Interviewer: What chemical problem does this site pose?

Designer: The target, a MerR-type helix-turn-helix protein from Bacillales, presents exposed aromatic and aliphatic side chains among charges of both signs. A binder has to cover the greasy patches while satisfying their polar neighbours. All structures and outcomes here are computed, with no experimental backing.

Interviewer: The target sequence is: MGGGELIGKDKLKIGELAKLAGVTNRTVDYYTNLGLLEFNRSESNYRYYSNVMVDRIKEIEQLKQEGMHLNEIKNKFTSHEVIDIQDLRLKINQLEHDIKHIAQSEDLTEARSLAKKDLALIKALLLFIQN

The starting antibody Fv is: VH: EVQLLESGGGLVQPGGSLRLSCAASGFIFSSSGMGWVRQAPGKGLEWVSSISGSGSYTYYADSVKGRFTISRDNSKNTLYLQMNSLRAEDTAVYYCAKIETPGASIIFAYWGQGTLVTVSS VL: DIQMTQSPSSLSASVGDRVTITCRASQYVSILLNWYQQKPGKAPKLLIYSASRLQSGVPSRFSGSGSGTDFTLTISSLQPEDFATYYCQQDWSSPPTFGQGTKVEIK

Computed backbone of the complex, before any changes:
């Protein structure tokens, strides 16, 4: 693992991601175009990636070396359980926010409304996991 | 230099069994996936089975599932194919192949000379 | 399973000719398409992987192109040692599957 300046960096350019993951820029671009990597664009329209994508590429490379073909790898990451991780993180973050707001609220009507919303979200998440 | 040498082919009756071996040298055997590809006389190539470098993952063509078993002995640098319940349509030259993963590809990079299996009454 | 169909099944050509062989996949395979050469009585030999990447030691007269479902192998100037059968093979999806082959013969 090289690139000590890149450890913890939250916005990686394609070359930085490739270096940290031990692959070529072409491989990063190829996986991106297949929808296996999440990215954002800068105002100048360059791609940048979260550091989490380093681990994603390493997982793809491991599965490939164990004989899984790329279509099956793609389907694995587009499965309900894999694709929804970022959505789950966003929902968990919203739950944390609501819990803090409830704990600090002096208005019981507002606190009950937030608790009701969080119960509905938890119920929806539980139904999601069951299927 | 990568070298692969198959053995164990021969004539067998339908319903019989054979075990093929592939002796490997010239590379770190345990770090490479391996495969079997067969070719019926005068016909094209058909993938049969693959195994990961560690041996933990095995894959089979539908035509051989439940009848053939791929295995490897990494201490002997040898790949095996146990073929049971053989049928006439299993008649082919069986090639051992080294699998490599350049870029996004999974390729049969090096091949042995093949061993002939004939299934006939 | 993804079926691979090659055209033509055979062709006759002279030394020096430009030869083109096509391969069509029944489903999308991206660029994960490989080409093998097989001479009579010999094992196949990898020529091209990932549609267009030349394997080490393969002469530059061989080239490949295509993506998705339609692929081409080209030999720019046929040599005596190029008379063989050529196979395409997809590695996009399990099971990996081969085309039926294209035999290139001396005219």
């Amino acid at each position: 693992m090289g690139g000590g300046e890149l450890i913890g960096k939250d916005k990686l350019k394609i070359g930085e991601l490739a270096k940290l993951a031990g692959v070529t820029n072409r491989t990063v671009d190829y996986y991106t175009n297949l929808g296996l990597l999440e990215f954002n664009r800068s105002e100048s329209n360059y791609r940048y990636y979260s550091n989490v994508m380093v681990d994603r590429i390493k997982e793809i490379e491991q599965l490939k070396q164990e004989g899984m073909h790329l279509n099956e790898i793609k389907n694995k990451f587009t499965s309900h359980e894999v694709i929804d991780i970022q959505d789950l993180r966003l929902k968990i973050n919203q739950l944390e926010h609501d819990i803090k707001h409830i704990a600090q609220s002096e208005d019981l009507t507002e606190a009950r409304s937030l608790a009701k919303k969080d119960l509905a979200l938890i119920k929806a998440l539980l139904l999601f996991i069951q299927n | 230099e990568v070298q692969l040498l198959e053995s164990g082919g021969g004539l067998v009756q339908p319903g019989g069994s054979l075990r093929l071996s592939c002796a490997a040298s010239g590379f770190i055997f345990s770090s490479s996936g391996m495969g079997w590809v067969r070719q019926a006389p005068g016909k094209g190539l058909e993938w049969v089975s693959s195994i990961s470098g560690s041996g933990s993952y095995t894959y089979y063509a539908d035509s051989v599932k439940g009848r053939f078993t791929i295995s490897r002995d990494n201490s002997k640098n040898t790949l095996y194919l146990q073929m049971n319940s053989l049928r006439a349509e299993d008649t082919a030259v069986y090639y051992c192949a080294k699998i490599e993963t350049p870029g996004a590809s999974i390729i049969f990079a090096y091949w042995g000379q093949g061993t002939l299996v004939t299934v006939s009454s | 399973d993804i079926q691979m169909t090659q055209s033509p099944s055979s062709l006759s050509a002279s030394v020096g000719d430009r030869v083109t062989i096509t391969c069509r996949a029944s489903q999308y395979v991206s660029i994960l398409l490989n080409w093998y050469q097989q001479k009579p009585g010999k094992a196949p030999k990898l020529l091209i992987y990932s549609a267009s990447r030349l394997q080490s030691g393969v002469p530059s007269r061989f080239s490949g192109s295509g993506s998705g479902t339609d692929f081409t192998l080209t030999i720019s100037s046929l040599q005596p040692e190029d008379f063989a059968t050529y196979y395409c093979q997809q590695d996009w999806s399990s099971p990996p599957t081969f085309g039926q082959g294209t035999k290139v013969e001396i005219k």

Designer: Numbering runs sequentially along each chain. Binder residues carry VH or VL; the rest are the target's. Each trial modifies the template, the best design so far.

Interviewer: The first trial combines VH serine 52 to glutamine, VL serine 30 to isoleucine and VL aspartate 91 to serine. Is it predicted to bind more strongly?

Designer: No, more weakly. In the template, VH Ser52 rests against Glu66, VL Ser30 hydrogen-bonds to Tyr30, and VL Asp91 grazes His69 and Leu70. Isoleucine cannot make that side-chain bond, but the variant has no reliable pose, and the three effects cannot be separated.

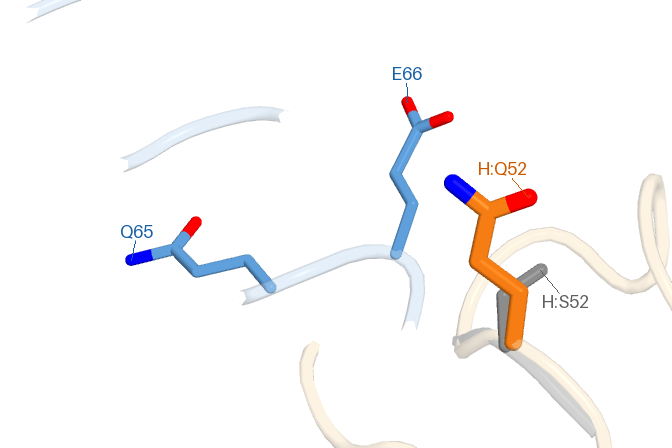
VH serine 52 to glutamine on the template's pose near Gln65 and Glu66, with the old side chain gray, the new orange and target residues blue. Throughout, dashed lines are the polar contacts of just the one model drawn; the text counts only contacts that most of the models share.

Interviewer: Should VH alanine 104 to aspartate go into affinity maturation?

Designer: No; it is predicted to undermine binding. The alanine's methyl lies against Tyr30. The new placement is uncertain, but burying a carboxylate beside that ring would plausibly cost hydration.

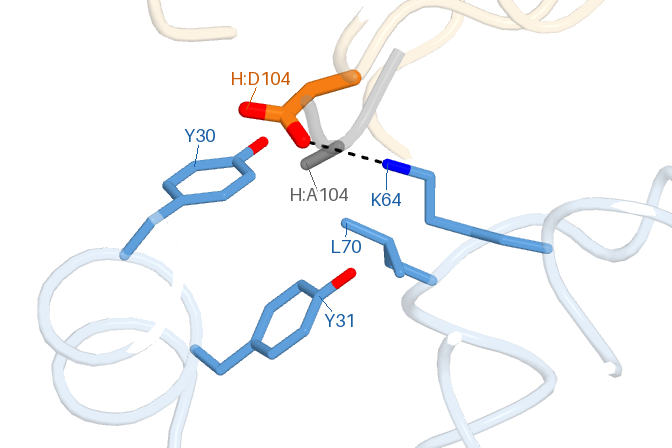
VH alanine 104 to aspartate, with Tyr30, Tyr31, Lys64 and Leu70.

Interviewer: Do VH tyrosine 57 to leucine, VH serine 105 to asparagine and VL leucine 32 to valine make a stronger binder?

Designer: No, a weaker one in the model, with no clear pose. VH Tyr57 touches and hydrogen-bonds to Glu66, VH Ser105 brushes Lys64, and VL Leu32 meets Leu70. The shorter valine may fall short of Leu70, though any of the three could be responsible.

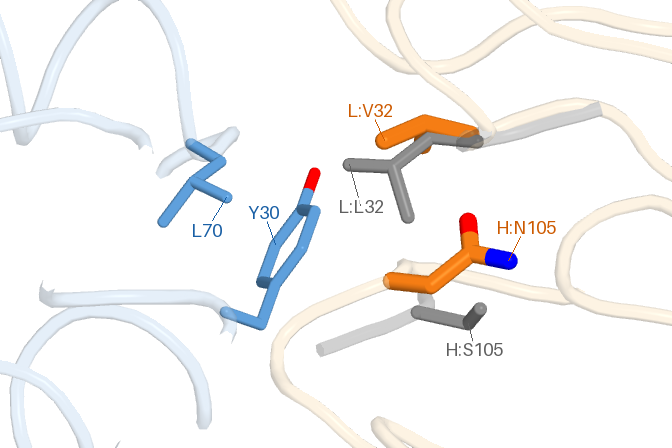
VL leucine 32 to valine and VH serine 105 to asparagine on the template's pose, with Tyr30 and Leu70.

Interviewer: If I introduce VH tyrosine 59 to serine, VL serine 30 to phenylalanine and VL serine 94 to proline, does binding go down?

Designer: Yes, predicted binding drops. VH Tyr59 covers Gly67 and bonds to the Glu66 backbone, VL Ser30 bonds to Tyr30, and the VL Ser94 backbone bonds to Glu72. Serine is shorter, phenylalanine has no hydroxyl and proline no backbone NH, so all three bonds are at risk. No trustworthy pose shows which matters.

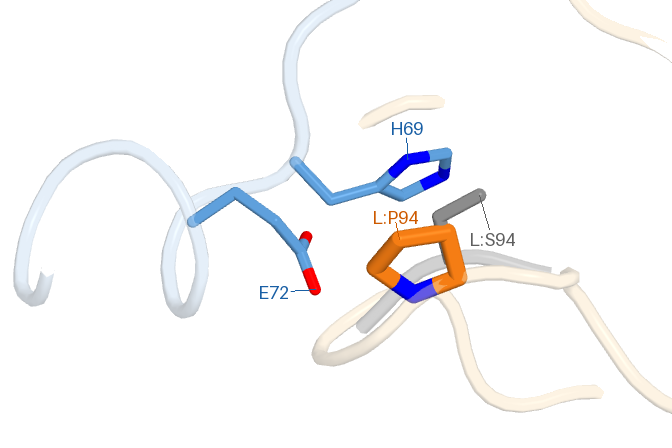
VL serine 94 to proline on the template's pose, with His69 and Glu72.

Interviewer: Is VL serine 94 to lysine predicted to bind more strongly?

Designer: No, it appears to bind more weakly, and its pose is unresolved. Lysine could keep the backbone bond to Glu72 and offers a complementary charge, so the contacts don't explain the loss.

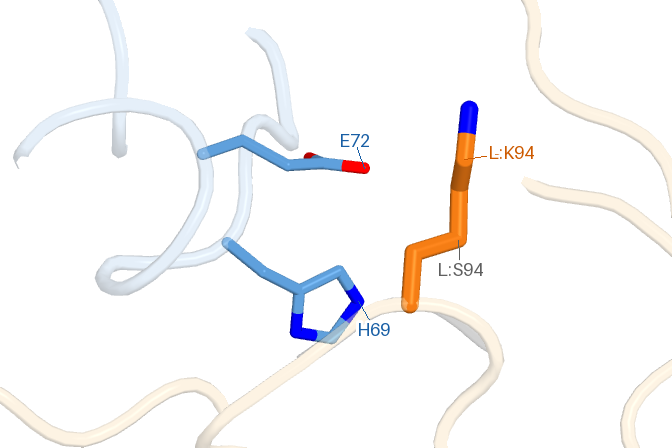
VL serine 94 to lysine, with His69 and Glu72.

Interviewer: Should VL aspartate 91 to methionine go forward?

Designer: No; it seems to undermine modelled binding. The aspartate only skims His69 and Leu70, and methionine yields no dependable pose. Perhaps the aspartate supports its own loop.

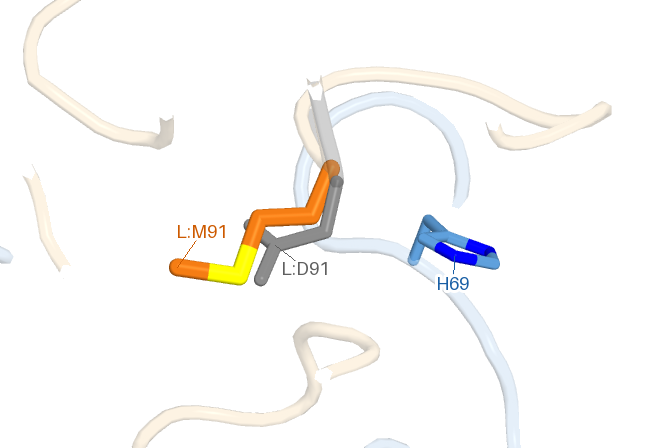
VL aspartate 91 to methionine on the template's pose, with His69.

Interviewer: Is the VL isoleucine 31 to phenylalanine variant a stronger binder?

Designer: No, it is predicted to be weaker. The isoleucine sits against Tyr30. A rigid ring may fit that space less well, though the new arrangement is too uncertain to tell.

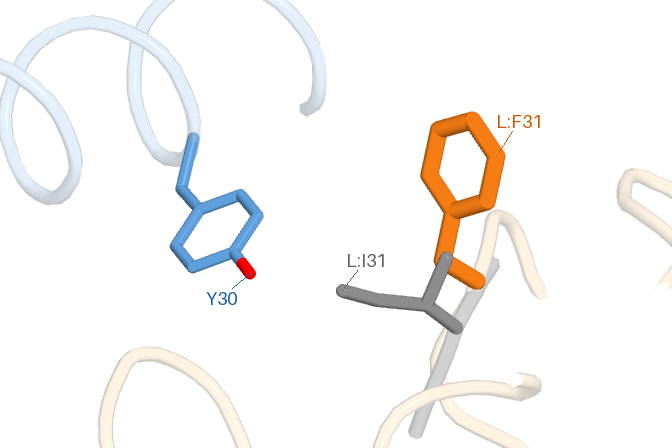
VL isoleucine 31 to phenylalanine, with Tyr30.

Interviewer: If I introduce VH threonine 101 to glutamine, does binding go down?

Designer: Yes, it drops in the prediction. The threonine leans on Lys64 and bonds to it through backbone. Glutamine gives no convincing pose; losing the compact, branched side chain may loosen CDR-H3.

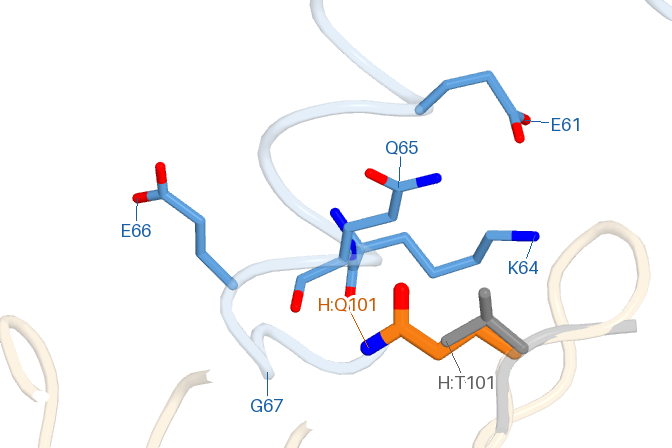
VH threonine 101 to glutamine on the template's pose, with Glu61, Lys64, Gln65, Glu66 and Gly67.

Interviewer: Is VH glycine 103 to aspartate predicted to bind more strongly?

Designer: Yes, it appears to, and it becomes the template. Glycine offers only a backbone bond to Lys64. Aspartate keeps that and adds hydrogen bonds to Thr24 and Thr27 and a salt bridge with Arg26. Two hydroxyls and a positive charge suit a carboxylate, which probably explains the gain. Elsewhere, VL Ser30 and VL Leu32 settle against Tyr30, while VH Thr101 loses its backbone bond to Lys64.

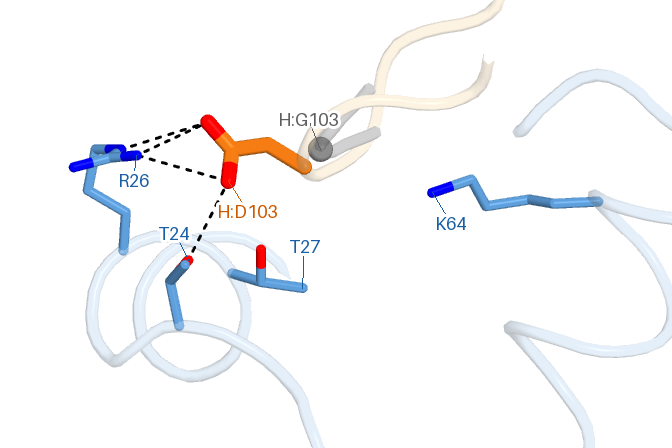
VH glycine 103 to aspartate, with Thr24, Arg26, Thr27 and Lys64.

Interviewer: Should VH tyrosine 57 to phenylalanine, VL serine 94 to histidine and VL proline 96 to threonine go into affinity maturation together?

Designer: Yes; they are predicted to boost binding, and all join the template. VH Tyr57 by now only rests on Glu66, as phenylalanine does. VL His94 keeps the backbone bond to Glu72, and VL Thr96 touches His69 less than proline does. These contacts don't account for the improvement.

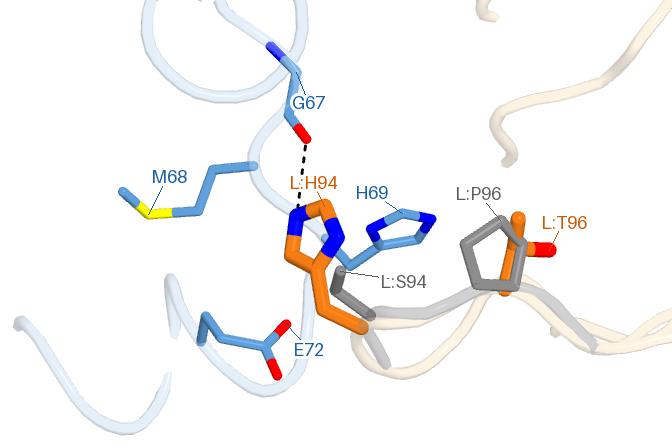
VL serine 94 to histidine and VL proline 96 to threonine, the old binder laid onto the new pose, with Gly67, Met68, His69 and Glu72.

Interviewer: Do VH aspartate 103 to tyrosine, VL histidine 94 to serine and VL threonine 96 to proline make a stronger binder?

Designer: No, a far weaker one by prediction, with no credible pose. The VL reversions restore residues that previously bond to Glu72 and contact His69. That makes me suspect the loss of the carboxylate serving Thr24, Arg26 and Thr27, although this trial doesn't isolate it.

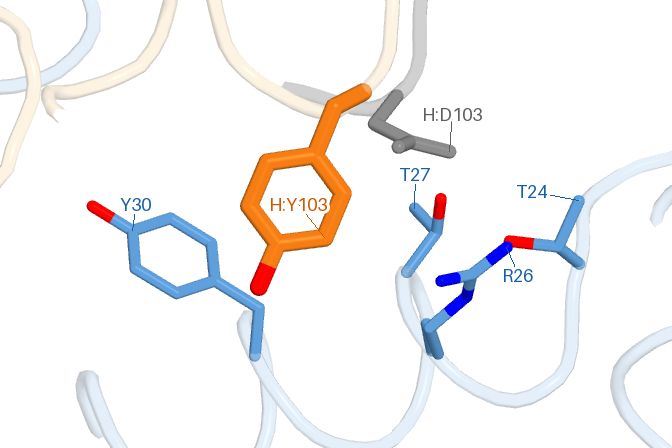
VH aspartate 103 to tyrosine, with Thr24, Arg26, Thr27 and Tyr30.

Interviewer: If I introduce VH tyrosine 59 to asparagine, VL tryptophan 92 to glutamine and VL histidine 94 to asparagine, does binding go down?

Designer: Yes, predicted binding falls sharply, and no firm pose remains. VL Trp92 spreads across Leu34, Leu70 and Asn71, pairing backbones with the latter two. Glutamine cannot supply that broad nonpolar face. However, the bonds from VH Tyr59 to Glu66 and VL His94 to Glu72 may also suffer.

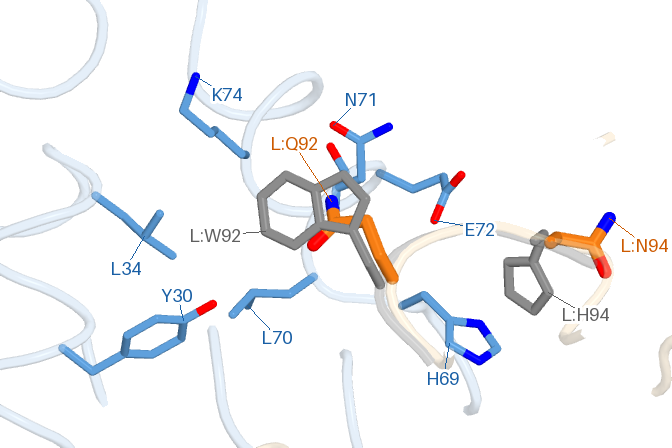
VL tryptophan 92 to glutamine and VL histidine 94 to asparagine on the template's pose, with Tyr30, Leu34, His69, Leu70, Asn71, Glu72 and Lys74.

Interviewer: Is VH aspartate 103 to threonine predicted to bind more strongly?

Designer: No, far more weakly, with its placement in doubt. Threonine can hydrogen-bond, but lacks the charge for Arg26 and a carboxylate to share between Thr24 and Thr27. Its branching may also strain a loop that accepts glycine.

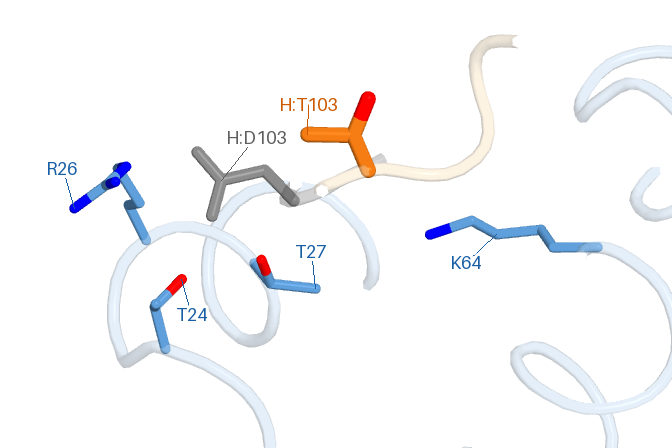
VH aspartate 103 to threonine on the template's pose, with Thr24, Arg26, Thr27 and Lys64.

Interviewer: Should VH phenylalanine 57 to tyrosine go forward?

Designer: Optional; predicted binding seems unaffected, so the template keeps phenylalanine. Either ring lies against Glu66, and the hydroxyl adds no bond. This suggests the earlier three-replacement gain comes from one or both VL changes.

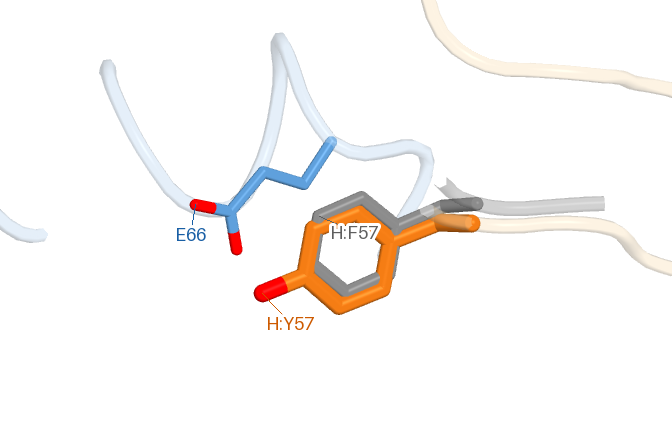
VH phenylalanine 57 to tyrosine, with Glu66.

Interviewer: Is the VL arginine 53 to tryptophan variant a stronger binder?

Designer: Yes, stronger in the model, and it becomes the template. The arginine presses against Arg26, putting two positive charges together. Tryptophan keeps the contact and presumably relieves the repulsion, with a ring well suited to lying against arginine.

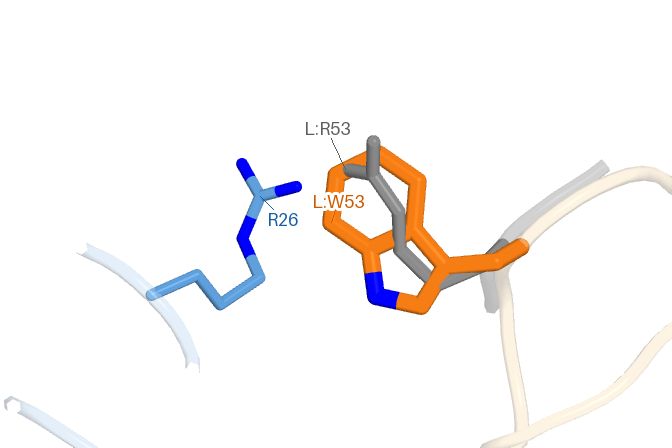
VL arginine 53 to tryptophan, with Arg26.

Interviewer: Which design is best overall?

Designer: That one, carrying VH Phe57 and Asp103 with VL Trp53, His94 and Thr96. It is predicted to bind far better than the start, though its interface is only moderately certain. Its sequence is: VH: EVQLLESGGGLVQPGGSLRLSCAASGFIFSSSGMGWVRQAPGKGLEWVSSISGSGSFTYYADSVKGRFTISRDNSKNTLYLQMNSLRAEDTAVYYCAKIETPDASIIFAYWGQGTLVTVSS VL: DIQMTQSPSSLSASVGDRVTITCRASQYVSILLNWYQQKPGKAPKLLIYSASWLQSGVPSRFSGSGSGTDFTLTISSLQPEDFATYYCQQDWSHPTTFGQGTKVEIK

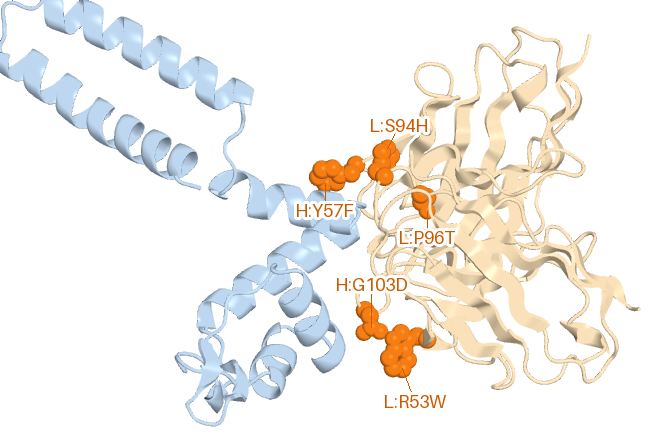
The final complex, with the target pale blue, the binder pale orange and side chains differing from the start as orange spheres.

Interviewer: So what does this target want?

Designer: The predictions favor aspartate at VH 103, bonding to Thr24 and Thr27; its salt bridge to Arg26 is absent from the final model. Beside Arg26, they favor a neutral aromatic at VL 53.

Around Tyr30 and Leu70, the preferred design keeps VH Ala104 and VL Ser30, Ile31, Leu32 and Trp92, largely nonpolar cover. VL Ser93 and the VL His94 backbone supply hydrogen bonds along Asn71 and Glu72, with VL Thr96 nearby. Glu66 takes either phenylalanine or tyrosine at VH 57 and a bond from VH Tyr59, while compact VH Thr101 meets Lys64 and Gln65.

The predictions argue against positive charge facing Arg26, threonine at VH 103, aspartate at VH 104, glutamine at VH 101, phenylalanine at VL 31, methionine at VL 91 and lysine at VL 94.